Q: How can a small protein cover a site that mixes greasy side chains, a strand edge and charged groups, without leaving polar atoms unpaired? The target is an SseB N-terminal domain-containing protein from Pseudonocardia, and the binder has 71 residues.

Target: MTPPPVVDEIAASARTDPSGPNLVRLWEAVYGLEHWWLLPTGTAEDPRPLVGVVGEQRFLLAFTGRHHVAAFAGARDGAGSAGATAAMTITPADLTGLAPTLAAGGIAGVLFDQGVHDLVAPVTGLSSLWTRFGQAA

Starting binder: MILLAMEIKMKNEDGKERSRFVFAPVPENEEDIEKVIKFFLAYAKKKNDDDKKKKKKWRIVKIFIYIKKIN

Structure prediction before any mutation:
Amino acid sequence: MTPPPVVDEIAASARTDPSGPNLVRLWEAVYGLEHWWLLPTGTAEDPRPLVGVVGEQRFLLAFTGRHHVAAFAGARDGAGSAGATAAMTITPADLTGLAPTLAAGGIAGVLFDQGVHDLVAPVTGLSSLWTRFGQAA
Amino acid sequence: MILLAMEIKMKNEDGKERSRFVFAPVPENEEDIEKVIKFFLAYAKKKNDDDKKKKKKWRIVKIFIYIKKIN
Repeated sequence: MTPPPVVDEIAASARTDPSGPNLVRLWEAVYGLEHWWLLPTGTAEDPRPLVGVVGEQRFLLAFTGRHHVAAFAGARDGAGSAGATAAMTITPADLTGLAPTLAAGGIAGVLFDQGVHDLVAPVTGLSSLWTRFGQAA
Repeated sequence: MILLAMEIKMKNEDGKERSRFVFAPVPENEEDIEKVIKFFLAYAKKKNDDDKKKKKKWRIVKIFIYIKKIN
């Protein structure tokens, strides 16, 4: 039904051959997605995106595919919560618009596909990333 | 701006090898590049600490850094 996401294919290529063109294609693929997925916390009436702590810094956890959400949730919680993983969506443009709010909240950046591809976008670079990859592609 | 990839090569007790990659854009200056590398090293250490629970012990044996400048 669903073909492999382009991000997964290009990330695999970048891991095999981390050349300059493949690194560019990877970020083009990430920003070419219509939506990114977030892992909700809180209640169904007041969901909030999950924030993780890495190296004493806080990162908004985002995913380039719903199967990566499920993989992350399953690895964290084991079998107990894997079968009912909910997800929120956000466009790359909307997330970029949240950069000031994220910074004010002490969020150092966005961590995509933690444990799979591990792409990190610093909060201070979100506008530049959108300008470089979100429009000109 | 530069695009950074860091390959962290690991080996377990059975001699199996794996590489883990982290990718990030970085402003083109020494201070921010150092911060990103330091972050990646801390991230790799955090992951190794979590793996102790899984009864497989992975150790870092080599690190490669790849850079592409973009305009």

A: By matching both shape and chemistry. The structures and binding effects here are all computed, and none is measured. Substitutions name binder positions, and the residues they touch belong to the target.

Q: The first design has F21L and N71R. Phe21 rests on Arg15 and Pro18, while Asn71 makes a backbone hydrogen bond to Arg132. What happens?

A: It scores far below the start, with no reliable pose. Leucine may cover less surface, or the added arginine may repel the target's Arg132.

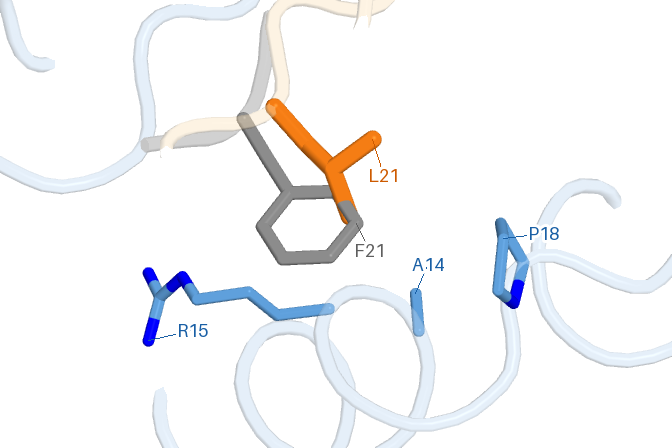
F21L near target Arg15 and Pro18, with the old side chain gray, the new one orange and target residues blue. The close-ups each come from a single predicted structure, whose polar contacts are dashed; the discussion ignores those that don't recur across predictions.

Q: What about L3F and A24V? Binder Leu3 nestles among Leu23, Val24, Trp27 and Phe133, and Ala24 touches Val120.

A: Predicted binding is far weaker, and the placement is uncertain. A rigid ring may crowd the space that leucine fills.

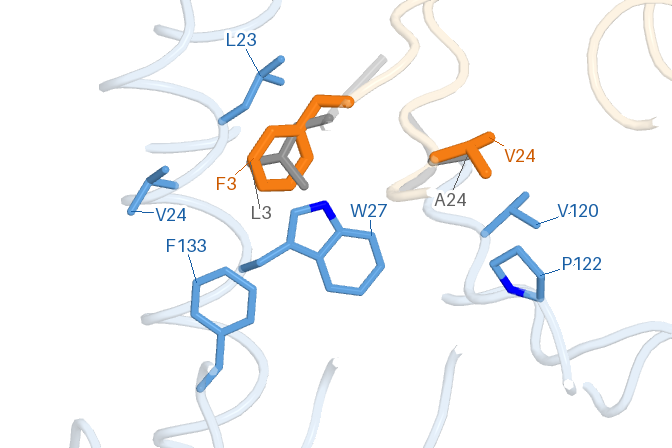
L3F and A24V with target Leu23, Val24, Trp27 and Val120.

Q: And F21M, F23Y, F39H and I70V? Phe21 touches Arg15 and Pro18; Phe23 fills a pocket of Ala14, Arg15, Leu23, Leu26 and Leu119; Phe39 covers Val54, Phe59 and Val120; Ile70 meets Arg132 and Phe133.

A: This underperforms the start in silico. Met21 keeps its contacts, Tyr23 hydrogen-bonds to Arg15's backbone and His39 to Gln57. But His39 loses Val120 and Val70 only grazes the target, so the new bonds may not repay the lost packing.

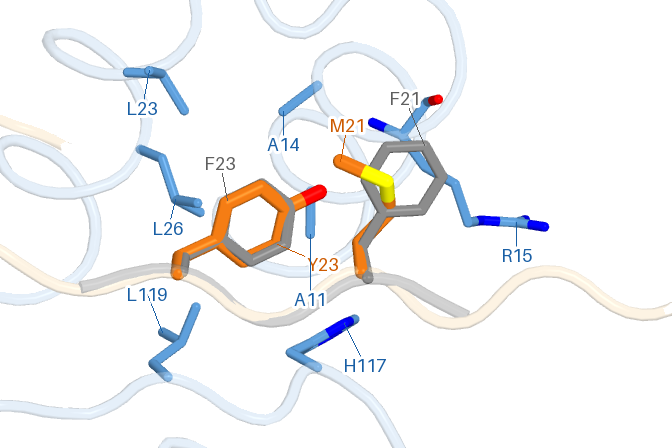
F23Y and F21M with target Ala14, Arg15, Leu23 and Leu119.

Q: Take L3A, R20K, A24I and Y66I. Leu3 sits in its hydrophobic cluster, Arg20 forms a salt bridge with Asp118, Ala24 touches Val120 and Tyr66 lies on Pro18.

A: Predicted affinity is far lower, and no dependable complex emerges. Alanine could leave the cluster underfilled, though any of the four may contribute.

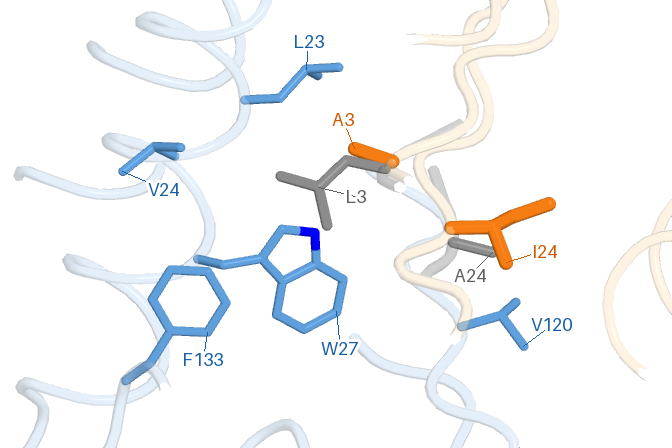
L3A and A24I with target Leu23, Trp27 and Val120.

Q: How about F23W and V36M? Phe23 occupies the pocket, its backbone pairing with Asp118 and Val120. Val36 has no stable contact.

A: This scores far above the start and becomes the running best. Trp23 keeps those contacts and adds a hydrogen bond to His117's backbone, while Met36 reaches Pro122. Binder Lys47 replaces Arg20 as Asp118's salt-bridge partner. The indole plausibly fills the pocket while satisfying a polar group, but the two substitutions share the credit.

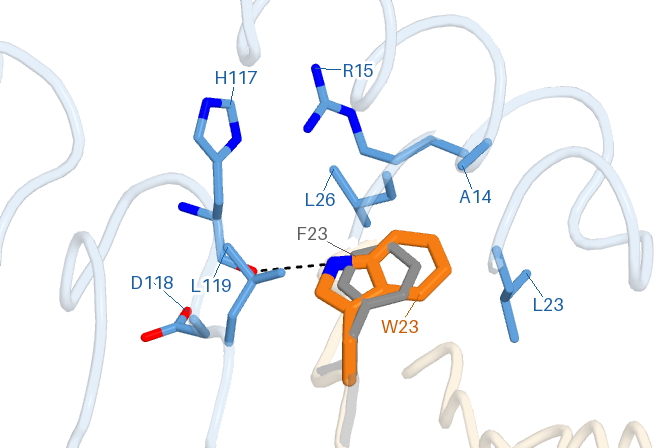
F23W with target Ala14, Leu23, His117 and Leu119.

Q: On that background, M1L, F21L, F39M and Y43M? Met1 touches Ser128, Phe21 touches Arg15, and Phe39 covers Val54, Phe59 and Val120. Tyr43 contacts Val54 and Leu111 and hydrogen-bonds to Asp118.

A: Predicted binding is far weaker than for the running best, with no convincing pose. Losing three rings may remove too much flat packing surface.

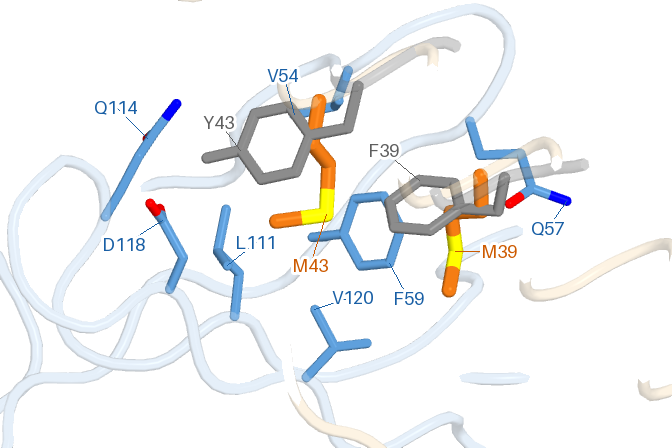
Y43M and F39M with target Val54, Phe59 and Asp118.

Q: What of W23E and K68L? Trp23 fills the pocket, and Lys68 lies along Ser19, Gly20 and Leu23.

A: It scores below the running best. Glu23 keeps the backbone pairing but loses Ala14, Arg15, Leu26 and the His117 bond; Leu68 just brushes Leu23. A carboxylate probably suits this greasy pocket poorly.

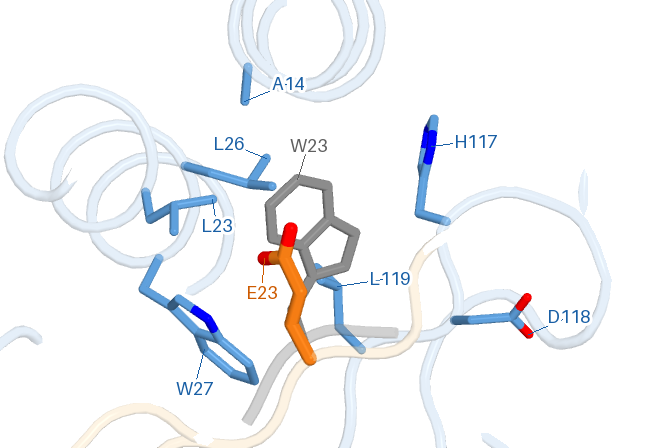
W23E with target Leu23, Leu26, His117 and Leu119.

Q: And M1P with F39Y? Met1 touches Ser128, and Phe39 covers Val54, Phe59 and Val120.

A: Predicted affinity is much lower. Tyr39 keeps the same partners, Pro1 shifts to Leu129 and Arg132, and binder Leu3 loses Trp27. Proline may disturb the first strand, or the hydroxyl may be costly to bury.

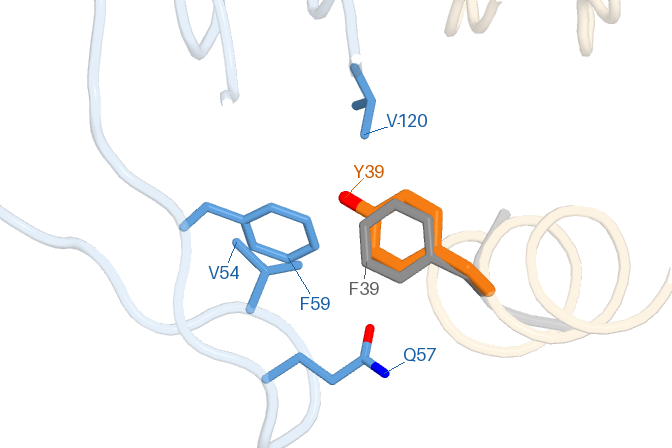
F39Y with target Val54, Phe59 and Val120.

Q: Consider M1S, L3E, F21I and V22L. Met1 touches Ser128, Leu3 meets Leu23, Val24 and Trp27, Phe21 rests on Arg15, and Val22 skims Asp118 and Val120.

A: The design underperforms badly in silico and finds no trustworthy pose. Placing a charge in the hydrophobic cluster is one likely cause.

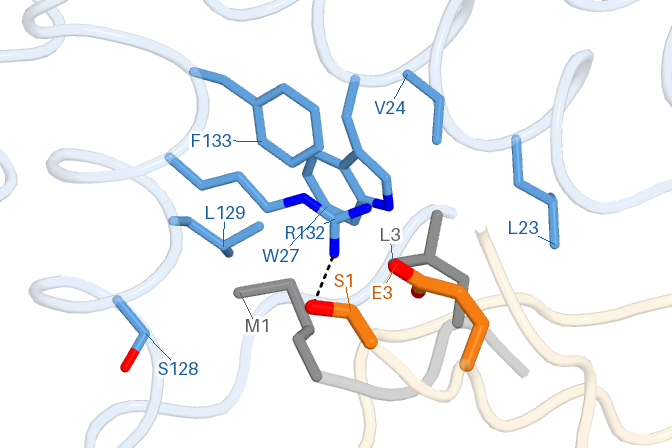
L3E and M1S with target Leu23, Trp27 and Ser128.

Q: What about K47E and I70V? Lys47 pairs with Asp118, and Ile70 touches Val24.

A: Predicted binding is weaker. Glu47 loses contact, as expected for like charges, although binder Arg20 resumes the salt bridge. Val70 touches Gly20 and Val24. Either substitution could be responsible.

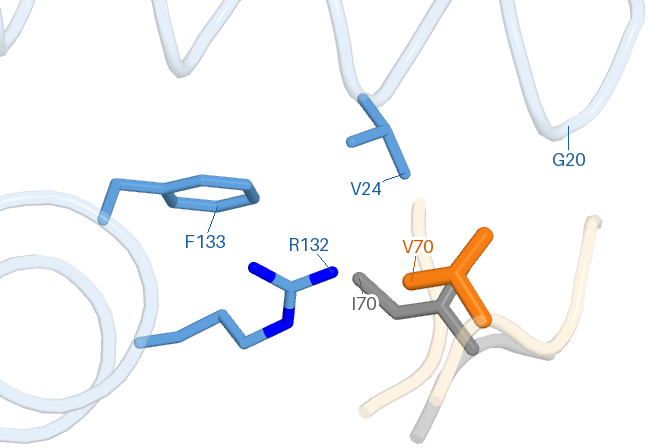
I70V with target Gly20 and Val24.

Q: And V22I with V26A? Val22 skims Asp118 and Val120, and Val26 has no lasting contact.

A: This outperforms the running best in silico and replaces it. Neither new residue gains a contact, so the cause is unclear. Elsewhere, binder Met1 gains Arg132 and Phe133 while Phe39 loses Val120, suggesting a small shift in seating.

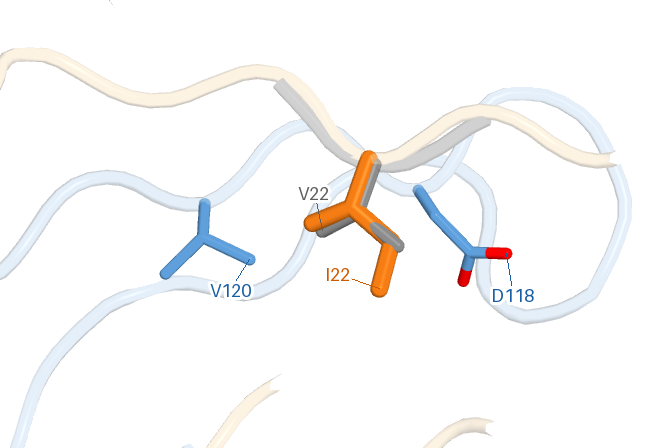
V22I with target Asp118 and Val120.

Q: From there, M1L and Y43R? Met1 spans Ser128, Leu129, Arg132 and Phe133. Tyr43 touches Val54 and hydrogen-bonds to Asp118.

A: It scores far below the running best. Arg43 keeps Val54 and forms a salt bridge with Asp118, but Leu1 loses Ser128 and Leu129. Methionine's longer, flexible chain may follow that helix better.

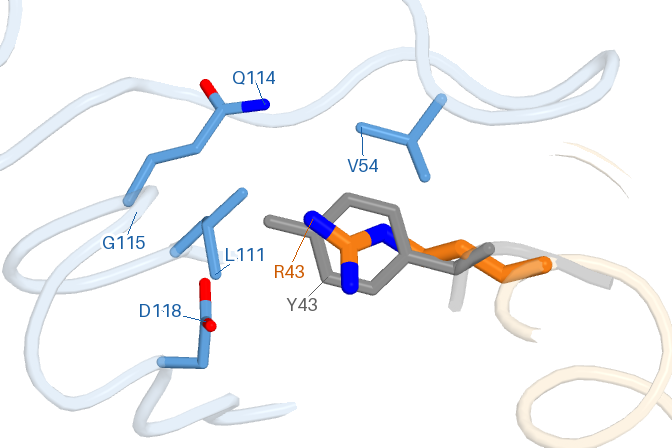
Y43R with target Val54 and Asp118.

Q: How about A5L, F21Y, F39V and K68M? Ala5 touches Leu23; Phe21, Arg15 and Pro18; Phe39, Val54, Gln57 and Phe59; Lys68, Ser19 and Gly20.

A: Predicted affinity is far lower. Leu5 gains Pro18, but Tyr21 loses it, Val39 keeps only Val54 and Met68 only Gly20. Thinner packing at several places may add up.

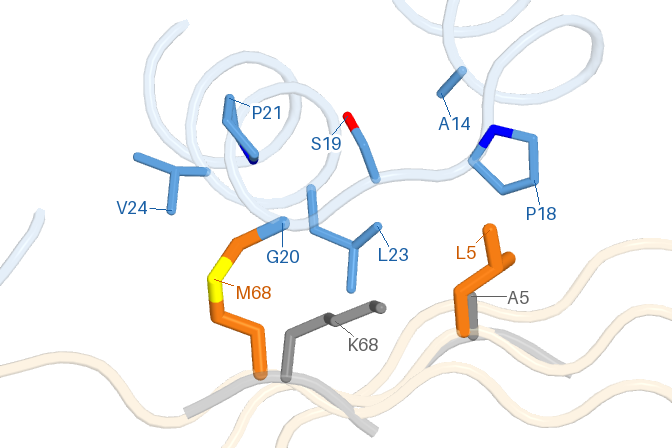
K68M and A5L with target Pro18, Ser19, Gly20 and Leu23.

Q: And A24V, P25A, D32L and Y43R? Ala24 touches Val120, Pro25 meets Trp27, Pro122 and Leu129, Asp32 has no stable contact, and Tyr43 holds Val54 and Asp118.

A: Predicted binding is stronger, making this the running best. Ala25 gives up Pro122 but gains a backbone hydrogen bond to Val120, plausibly through the amide hydrogen that proline lacks. Leu32 reaches Pro122, Arg43 lies on Val54 and Gly55, and binder Val24 grazes Trp27 and Val120. A24V and Y43R both appear in earlier losing designs, so their effect may depend on the accompanying substitutions.

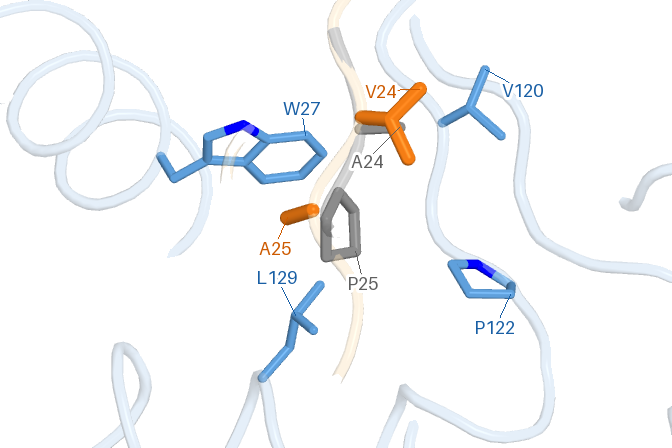
P25A and A24V with target Trp27, Val120 and Pro122.

Q: Building on that, L3I, F21Y, P27K and R43L? Leu3 fills its cluster, Phe21 touches Arg15, Pro27 touches Gly125, and Arg43 lies on Val54 and Gly55.

A: It scores far below the running best, with no credible pose. That leaves no contacts to single out a cause.

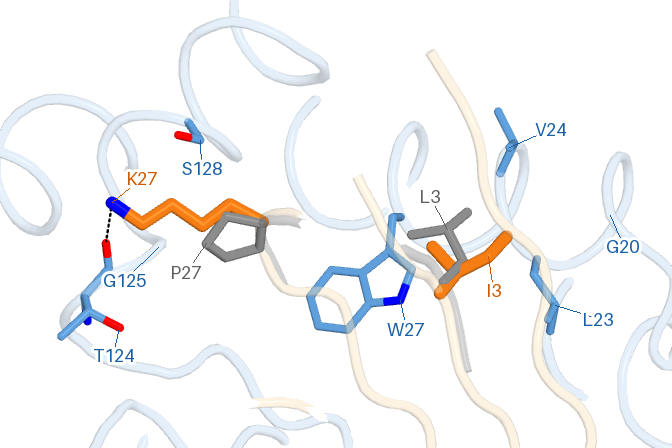
L3I and P27K with target Leu23, Trp27 and Gly125.

Q: What of F21E and Y66I? Phe21 rests on Arg15, and Tyr66 on Pro18.

A: Predicted affinity is much lower, although Glu21 forms a salt bridge with Arg15 and Ile66 still touches Pro18. An exposed ion pair may not make up for two lost rings.

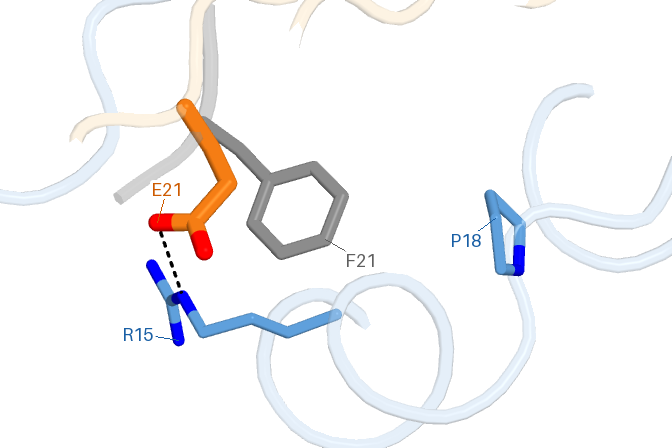
F21E with target Arg15 and Pro18.

Q: And L3I with L4K? Leu3 meets Leu23, Val24, Trp27 and Phe133, while Leu4 brushes Leu23.

A: This underperforms by a wide margin in silico. Ile3 loses Phe133, and Lys4 makes no stable contact. Isoleucine's branching may fit the cluster less well, or lysine may unsettle the strand.

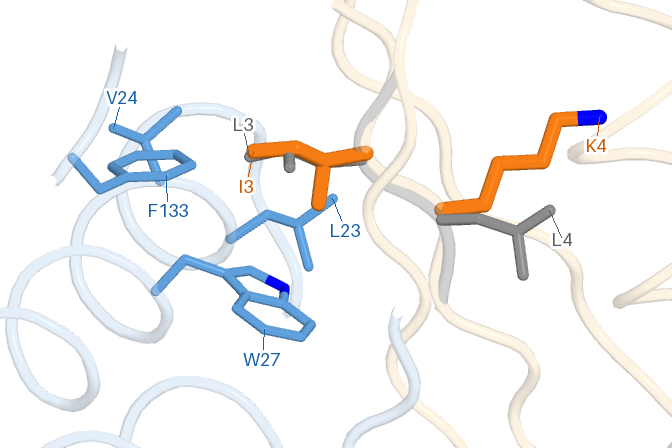
L3I and L4K with target Leu23, Val24, Trp27 and Phe133.

Q: Which design is best overall?

A: The one carrying V22I, F23W, A24V, P25A, V26A, D32L, V36M and Y43R. It scores far above the start, with a confidently predicted interface.

Final binder: MILLAMEIKMKNEDGKERSRFIWVAAPENEELIEKMIKFFLARAKKKNDDDKKKKKKWRIVKIFIYIKKIN

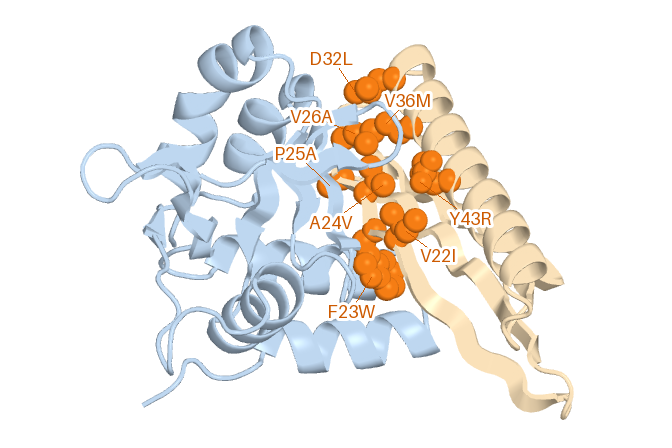
The final complex, with the target pale blue, the binder pale orange and side chains that differ from the start as orange spheres.

Q: What does this target want from a binder?

A: The predictions favor a strand whose backbone pairs with target Asp118 and Val120, with tryptophan at binder position 23 filling the pocket and bonding to His117, and a free amide at 25. They favor Met1 and Leu3 against the hydrophobic surface around target Trp27, Leu129 and Phe133, aromatic rings at binder positions 21, 39 and 66, and nonpolar side chains at 32 and 36 over target Pro122.

They disfavor acids at binder positions 3 and 23, and trading rings for smaller or more polar groups, even when a new polar bond forms. Every design replacing binder Met1, Leu3, Phe21 or Phe39 scores below its running best, but substitutions always come in groups, so each preference remains an inference.